Sequence changes in a minibinder against a Bacillales nuclease-domain protein

The target is the Phage-Barnase-EndoU-ColicinE5/D-RelE like nuclease 3 domain-containing protein from Bacillales.

Target sequence: MTNIVINPYSKESQLVGIVPKAICDYYSIKCSSYEVYMAPGMVKHLKKRKHWDDFLKYYQDIPRSIANPDYAGQNPKELNTVELYKVMKDRVLIAIKMNPETGLFLGSFYILDNGEKKIEGRLRTGRIYPFSYFLTK

Starting minibinder, 79 residues: SLLARERREFERVHEAGRARLERQLDEAPDNGVPDDVYDDDEAARGLAGRKSAHDRVFDAMNALEYRQEQMTHLFAALQ

In silico complex, binder last:
Amino acid sequence: MTNIVINPYSKESQLVGIVPKAICDYYSIKCSSYEVYMAPGMVKHLKKRKHWDDFLKYYQDIPRSIANPDYAGQNPKELNTVELYKVMKDRVLIAIKMNPETGLFLGSFYILDNGEKKIEGRLRTGRIYPFSYFLTK
Amino acid sequence: SLLARERREFERVHEAGRARLERQLDEAPDNGVPDDVYDDDEAARGLAGRKSAHDRVFDAMNALEYRQEQMTHLFAALQ
């Protein structure tokens, strides 16, 4: 059981989750660590994108949502990003970005408007899959 | 010691870089496209693959923090 605690106002980089290896393998993500970090600059980023209230509502659920998402996939326009989806009272999207110079980091976080419909559509087009899909590959 | 001096210099450079990037992040224009539209809408397709100035500064901040974390672990291991 991961014991990751997130301070939304930390001035330091912090571990926010560990992404499943199976998802990274499926998308051929070359990483030396599956640990996902959040930089202090995330606060300003989320506020600029109007997601800070969404983050404050669900930030305590981020570690478990990264470790055990309900769906995962990729925006075909952003191949260096993996999208993780968690169904709670809201449907939340967690965007994890990766590159050799940054490792895995939290790129965005927000509640999906019309989340149920969007998830259905993204499943239909193959943009995302249920988590169990990656475990059989 | 030489190691302690190098660690202090690295930390000083890091703090200066963080402060500079934080100012740049405040000033950098964004593309104005909501994430929700950006993720799904084909009408936003021309914008979906382009990083804004804000996004580039945000990426640079993540790179800075990652490098700091790696160096912090290295200095601790060399102690």

All structures here, and the effects of every change, are computed predictions rather than measurements.

The first trial is p.His54Gln, which is predicted to make the binder far inferior to the starting design, our initial baseline. His54, in the binder's third helix, hydrogen-bonds to target His45 and rests against both it and target Lys48. With glutamine, the binder cannot be placed reliably. Glutamine can also form hydrogen bonds, so the shape of the flat ring may be what matters. The change is dropped.

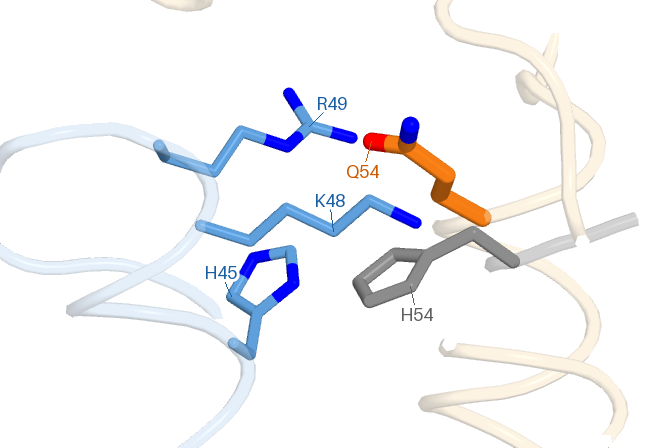
The p.His54Gln site with target His45, Lys48 and Arg49, showing the old side chain in gray, the new one in orange and target residues in blue. These views use one predicted model apiece and draw its polar contacts as dashes; a bond that most other predictions lack is treated as absent in the text.

With p.Asp39Ile present, the binder's hold on the target is expected to loosen. Asp39, in the binder's long loop, hydrogen-bonds to target Tyr110 and, through its backbone, to target Arg127. Isoleucine removes a negative charge near target Glu83, but its side chain cannot hydrogen-bond, which may be the greater cost. No dependable complex emerges, and the baseline stays.

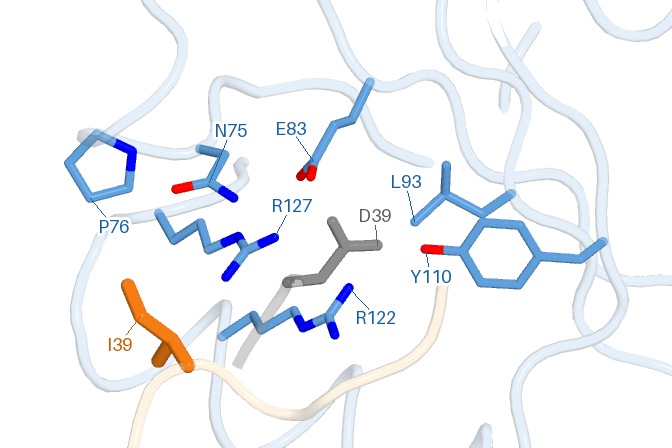
The p.Asp39Ile variant laid onto the baseline's pose, near target Glu83, Tyr110 and Arg127.

Should p.Asp30Glu/p.Asp35Lys/p.Asp40Glu be made, predicted recognition of the target deteriorates. All three binder loop residues form salt bridges: Asp30 and Asp35 with target Arg49, and Asp40 with target Arg122. Binder Asp35 also hydrogen-bonds to target His51 and Ser108. Reversing its charge beside an arginine is a plausible culprit, but the changes come together and the variant's placement is uncertain. None is kept.

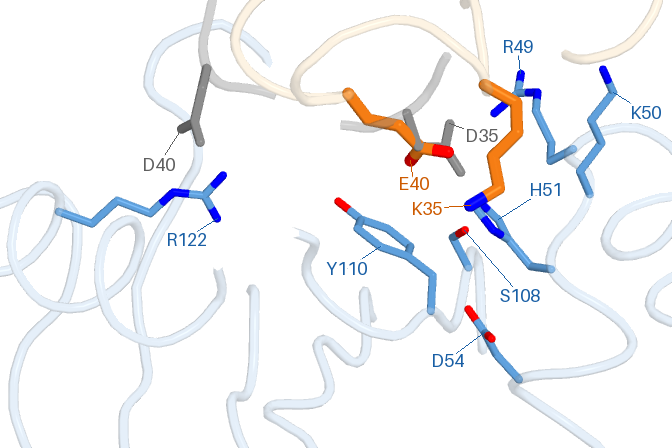
The p.Asp35Lys and p.Asp40Glu changes laid onto the baseline's pose, with target Arg49, His51, Tyr110 and Arg122.

Predicted affinity for p.Asp39Glu/p.Ala48Ser/p.Glu65Lys is severely compromised. In the baseline, binder Asp39 bonds to target Tyr110, binder loop residue Ala48 only grazes target Lys77, and Glu65 in the binder's third helix lies against target Ala39 and Pro40. The variant lengthens one acid, adds a hydroxyl and reverses a charge. It yields no trustworthy arrangement from which to assign blame, and is set aside.

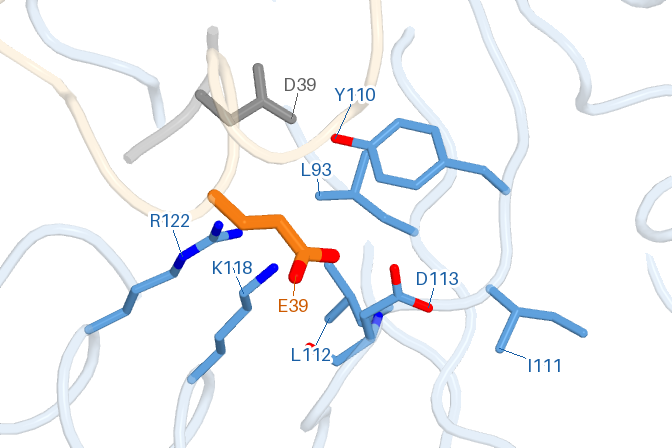
The p.Asp39Glu change laid onto the baseline's pose, with target Tyr110, Asp113, Lys118 and Arg122.

With p.Glu22Asp/p.Met61Tyr/p.Thr72Arg, modelled binding goes up. In the binder's first helix, Glu22 hardly meets target Lys44, whereas Asp22 sits against it with a salt bridge and a backbone hydrogen bond. In the third helix, Met61 touches target Gly41, while the broader Tyr61 covers target Ala39 and Pro40 as well. Binder Arg72 pairs with target Glu12, where threonine had no lasting contact. Meanwhile, target Arg122 switches partners from binder Asp40 to Asp36. Any of the three changes could contribute, and all enter the baseline.

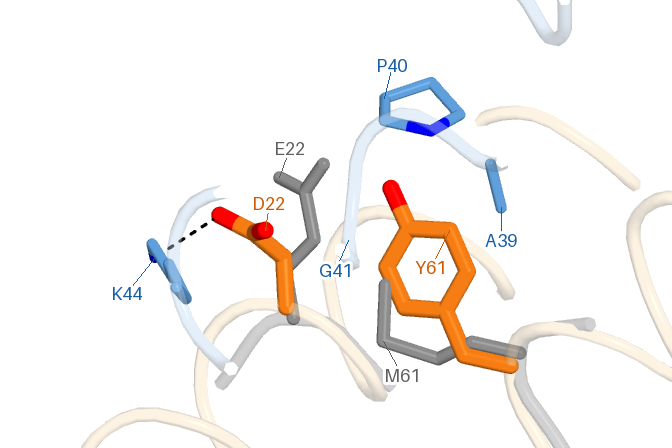
The p.Met61Tyr and p.Glu22Asp sites with target Ala39, Pro40, Gly41 and Lys44.

In terms of predicted binding, p.Tyr66Ile makes the binder inferior to the new baseline. Tyr66, in the binder's third helix, lies across target Glu101, Thr102 and Gly103. A shorter, branched side chain probably cannot cover this stretch as a ring does, though the variant gives no reliable structure to confirm it. Tyrosine stays.

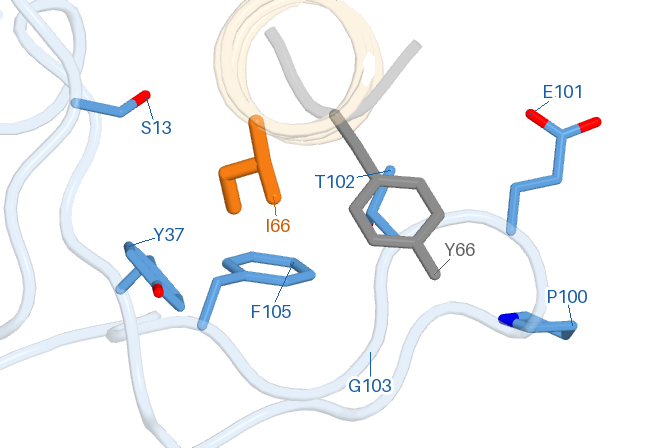
The p.Tyr66Ile site with target Glu101, Thr102, Gly103 and Phe105.

Provided p.Asp30Asn is present, the binder's computed hold loosens. Binder loop residue Asp30 touches target Lys48 and Arg49, forming a salt bridge with the latter. Asparagine stays against Lys48 and hydrogen-bonds to its backbone, but loses the bridge. The link from binder Asp36 to target Arg122 also goes. Since the two side chains are nearly the same size, charge seems to be what counts, and aspartate is retained.

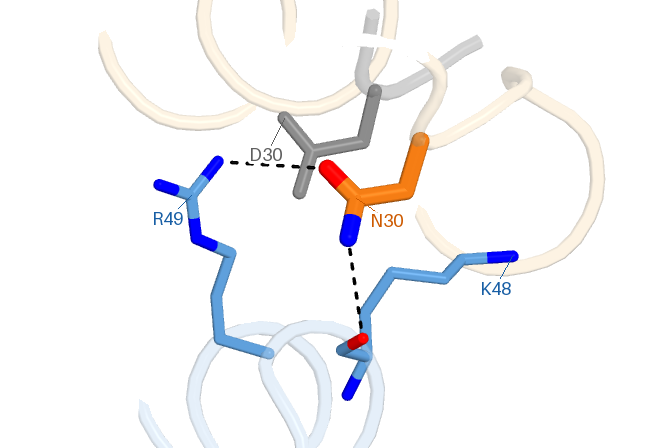
The p.Asp30Asn site with target Lys48 and Arg49.

Should p.Glu65His be made, recognition is expected to deteriorate sharply. In this baseline, binder Glu65 hydrogen-bonds to target Ser13 while resting on target Ala39 and Pro40. With histidine, no convincing complex forms. The earlier set containing lysine here also fares very badly, which is consistent with a preference for glutamate's reach and acidic tip. The baseline stands.

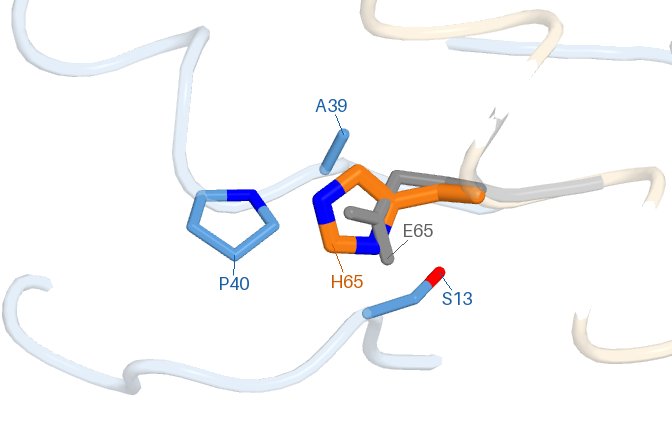
The p.Glu65His site with target Ser13, Ala39 and Pro40.

For p.Asp36Val, computed affinity is compromised. Asp36 in the binder's loop nestles against target Tyr110 and forms salt bridges with target Lys118 and Arg122. Valine merely brushes target Asn75. A nonpolar side chain apparently has little to offer this positively charged patch, and the change is not kept.

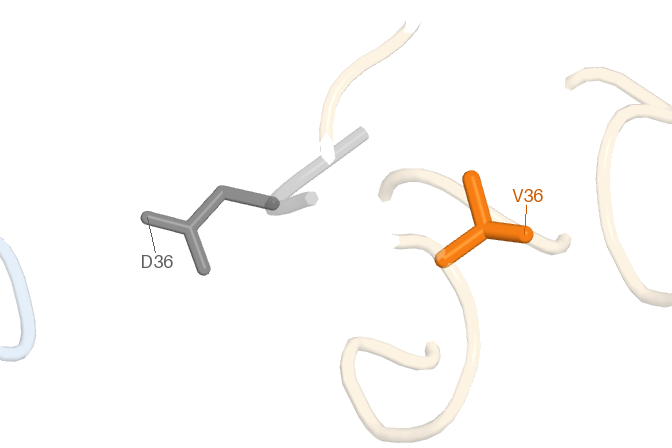
The p.Asp36Val site, with the old binder laid onto the new pose and no target residue close enough to draw.

With p.His54Asp, predicted binding goes down steeply. The binder again gives up the ring that meets target His45 and Lys48, and again its position becomes uncertain. An acid might seem suited to nearby target Lys48 and Arg49, yet neither it nor glutamine can stand in, suggesting a need for histidine's particular shape and hydrogen bonding. Histidine remains.

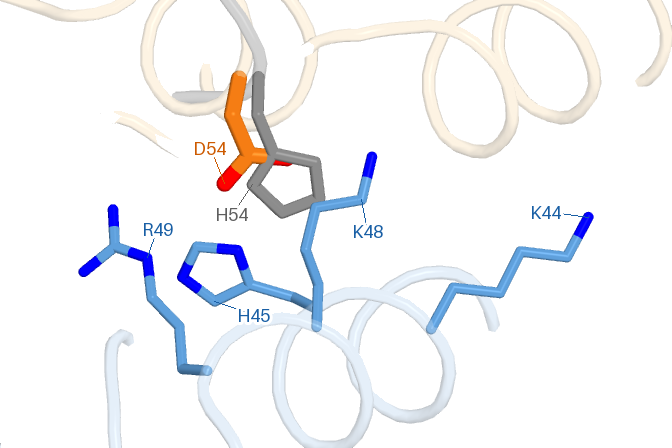
The p.His54Asp site with target Lys44, His45, Lys48 and Arg49.

The change p.Tyr38Asp is predicted to make the binder superior to the baseline. Binder loop residue Tyr38 leans on target Asn75 and Lys77. Aspartate instead forms a salt bridge with target Arg122, and the backbone of binder Val37 gains a hydrogen bond to target Arg127. Charge pairing seems worth more here than the ring's contacts. Asp38 is carried forward.

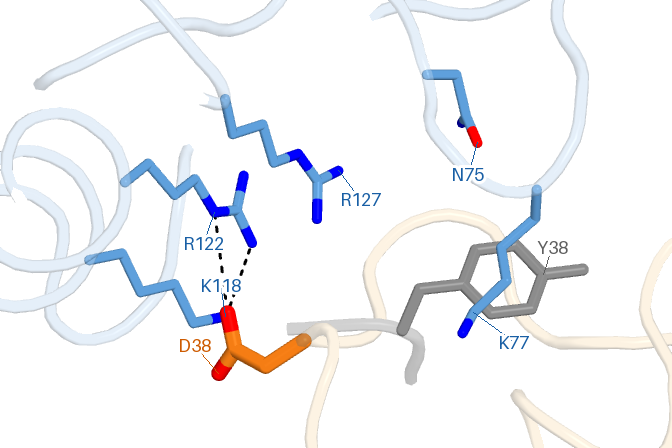
The p.Tyr38Asp site with target Asn75, Lys77, Arg122 and Arg127.

Provided p.Glu69Ile is present, the modelled hold tightens. Glu69, in the binder's third helix, has no consistent partner, while isoleucine settles against target Tyr37. Covering that ring with a nonpolar side chain likely helps, although contacts shift elsewhere too, including a new salt bridge from binder Asp59 to target Lys97. Ile69 joins the baseline.

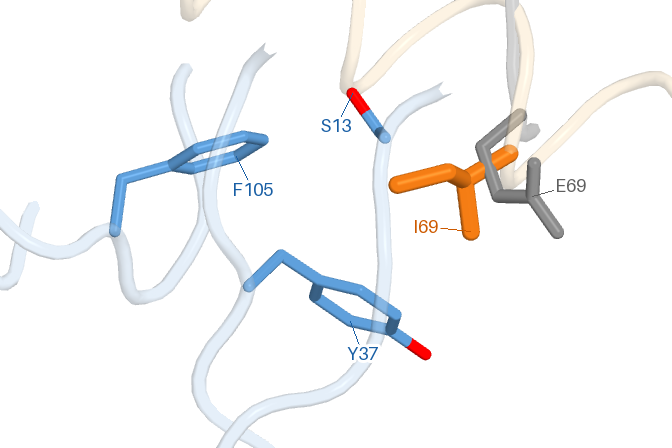
The p.Glu69Ile site with target Ser13, Tyr37 and Phe105.

Should p.Asp26Met/p.Ala28Ile/p.Asp39Ser be made, predicted recognition deteriorates. In the binder's first helix, Met26 still touches target Lys44 but lacks aspartate's salt bridge to it and the backbone bond to target Lys48. In the binder's loop, Ile28 keeps alanine's backbone bond to that same Lys48, and position 39 makes only glancing contact before and after. Binder Asp22 and Leu25 also lose backbone bonds, so a disturbed first helix may be responsible, though no change is isolated. The set is dropped.

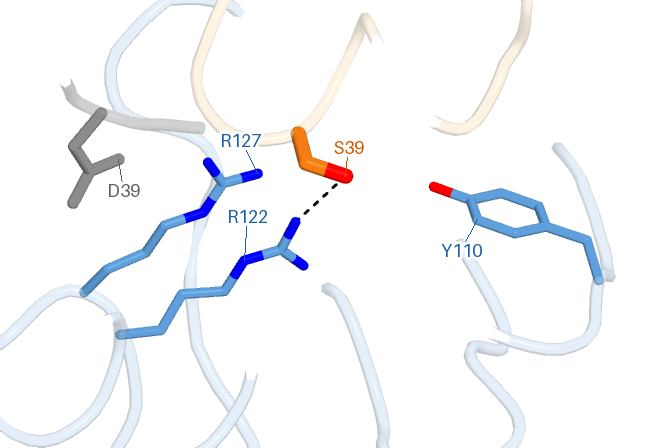
The p.Asp39Ser site, with the old binder laid onto the new pose, near target Tyr110, Arg122 and Arg127.

Expected affinity for p.Asp22Asn is essentially unaltered. Binder Asn22 still rests against target Lys44, without aspartate's salt bridge or backbone hydrogen bond. Those links appear dispensable, perhaps because binder Asp26 pairs with the same lysine. The baseline keeps Asp22.

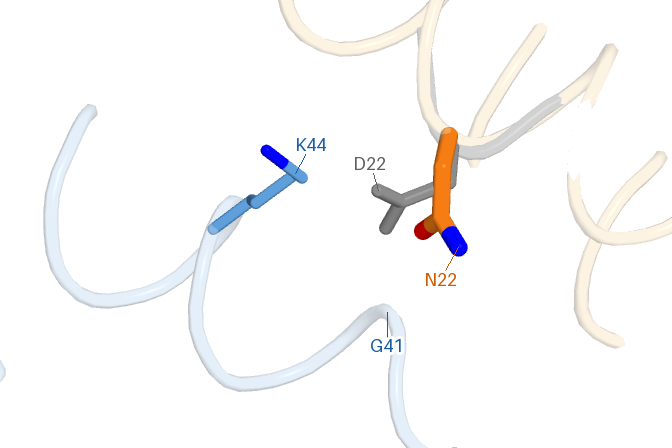
The p.Asp22Asn site with target Gly41 and Lys44.

With p.Tyr66Phe, computed binding stays about level. Either ring at binder position 66 lies against target Thr102, Gly103 and Phe105. Together with the isoleucine trial, this suggests that the aromatic ring matters and the hydroxyl adds little. Tyrosine is retained.

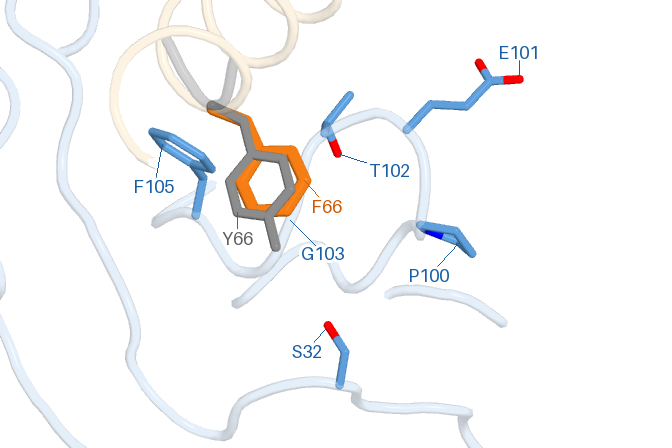
The p.Tyr66Phe site with target Thr102, Gly103 and Phe105.

In terms of modelled binding, p.Asp22Trp leaves the binder inferior to the baseline. Tryptophan keeps the contact and backbone bond with target Lys44, loses the salt bridge, and spreads onto target Pro40 and Gly41. Elsewhere, binder Arg18 loses its bridge to target Glu12, and binder Asp36 ends up near the like charge of target Asp113. Since neutral asparagine is tolerated, the likelier problem is bulk nudging the wider interface. The change is not adopted.

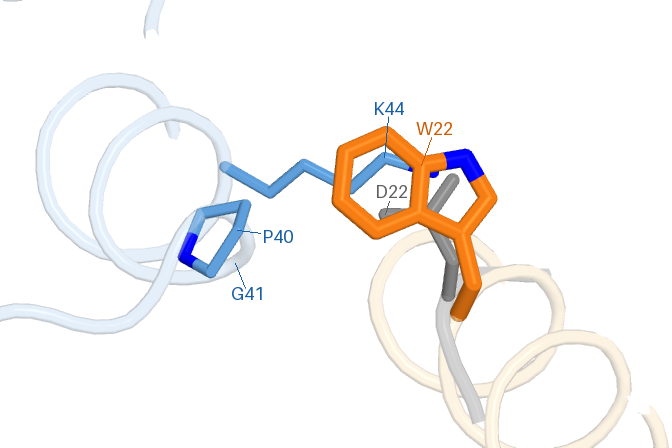
The p.Asp22Trp site with target Pro40, Gly41 and Lys44.

The best design of the series carries p.Glu22Asp/p.Tyr38Asp/p.Met61Tyr/p.Glu69Ile/p.Thr72Arg. It ranks far above the start, and its interface is predicted with confidence.

Final sequence: SLLARERREFERVHEAGRARLDRQLDEAPDNGVPDDVDDDDEAARGLAGRKSAHDRVFDAYNALEYRQIQMRHLFAALQ

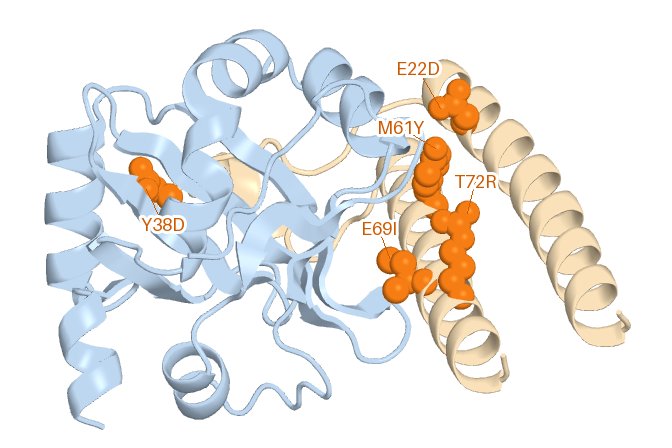
The whole final complex, with the target in pale blue, the binder in pale orange and side chains that differ from the start as orange spheres.

Against this target, the predictions favor a binder with an acidic loop facing the basic residues. Binder Asp30 and Asp35 pair with target Arg49, binder Asp36 with target Lys118 and Arg122, and binder Asp38 with that same Arg122. Single changes support aspartate at 30, 36 and 38, and over isoleucine at 39, while position 35 is tested only in company.

Along the binder's third helix, they favor histidine at 54 against target His45, glutamate at 65 near target Ser13, an aromatic ring at 66, and nonpolar isoleucine at 69 on target Tyr37. Binder Phe58 also sits in the interface but is untested, and Tyr61 and Arg72 are supported only as part of a group. In the first helix, a small polar residue suffices at 22, with Asp26 supplying a charge partner for target Lys44.

The predictions argue most strongly against replacing binder His54 or Glu65. They also disfavor neutralizing the loop's paired acids, removing the ring at 66, and putting a bulky side chain at 22, even one that touches more of the target.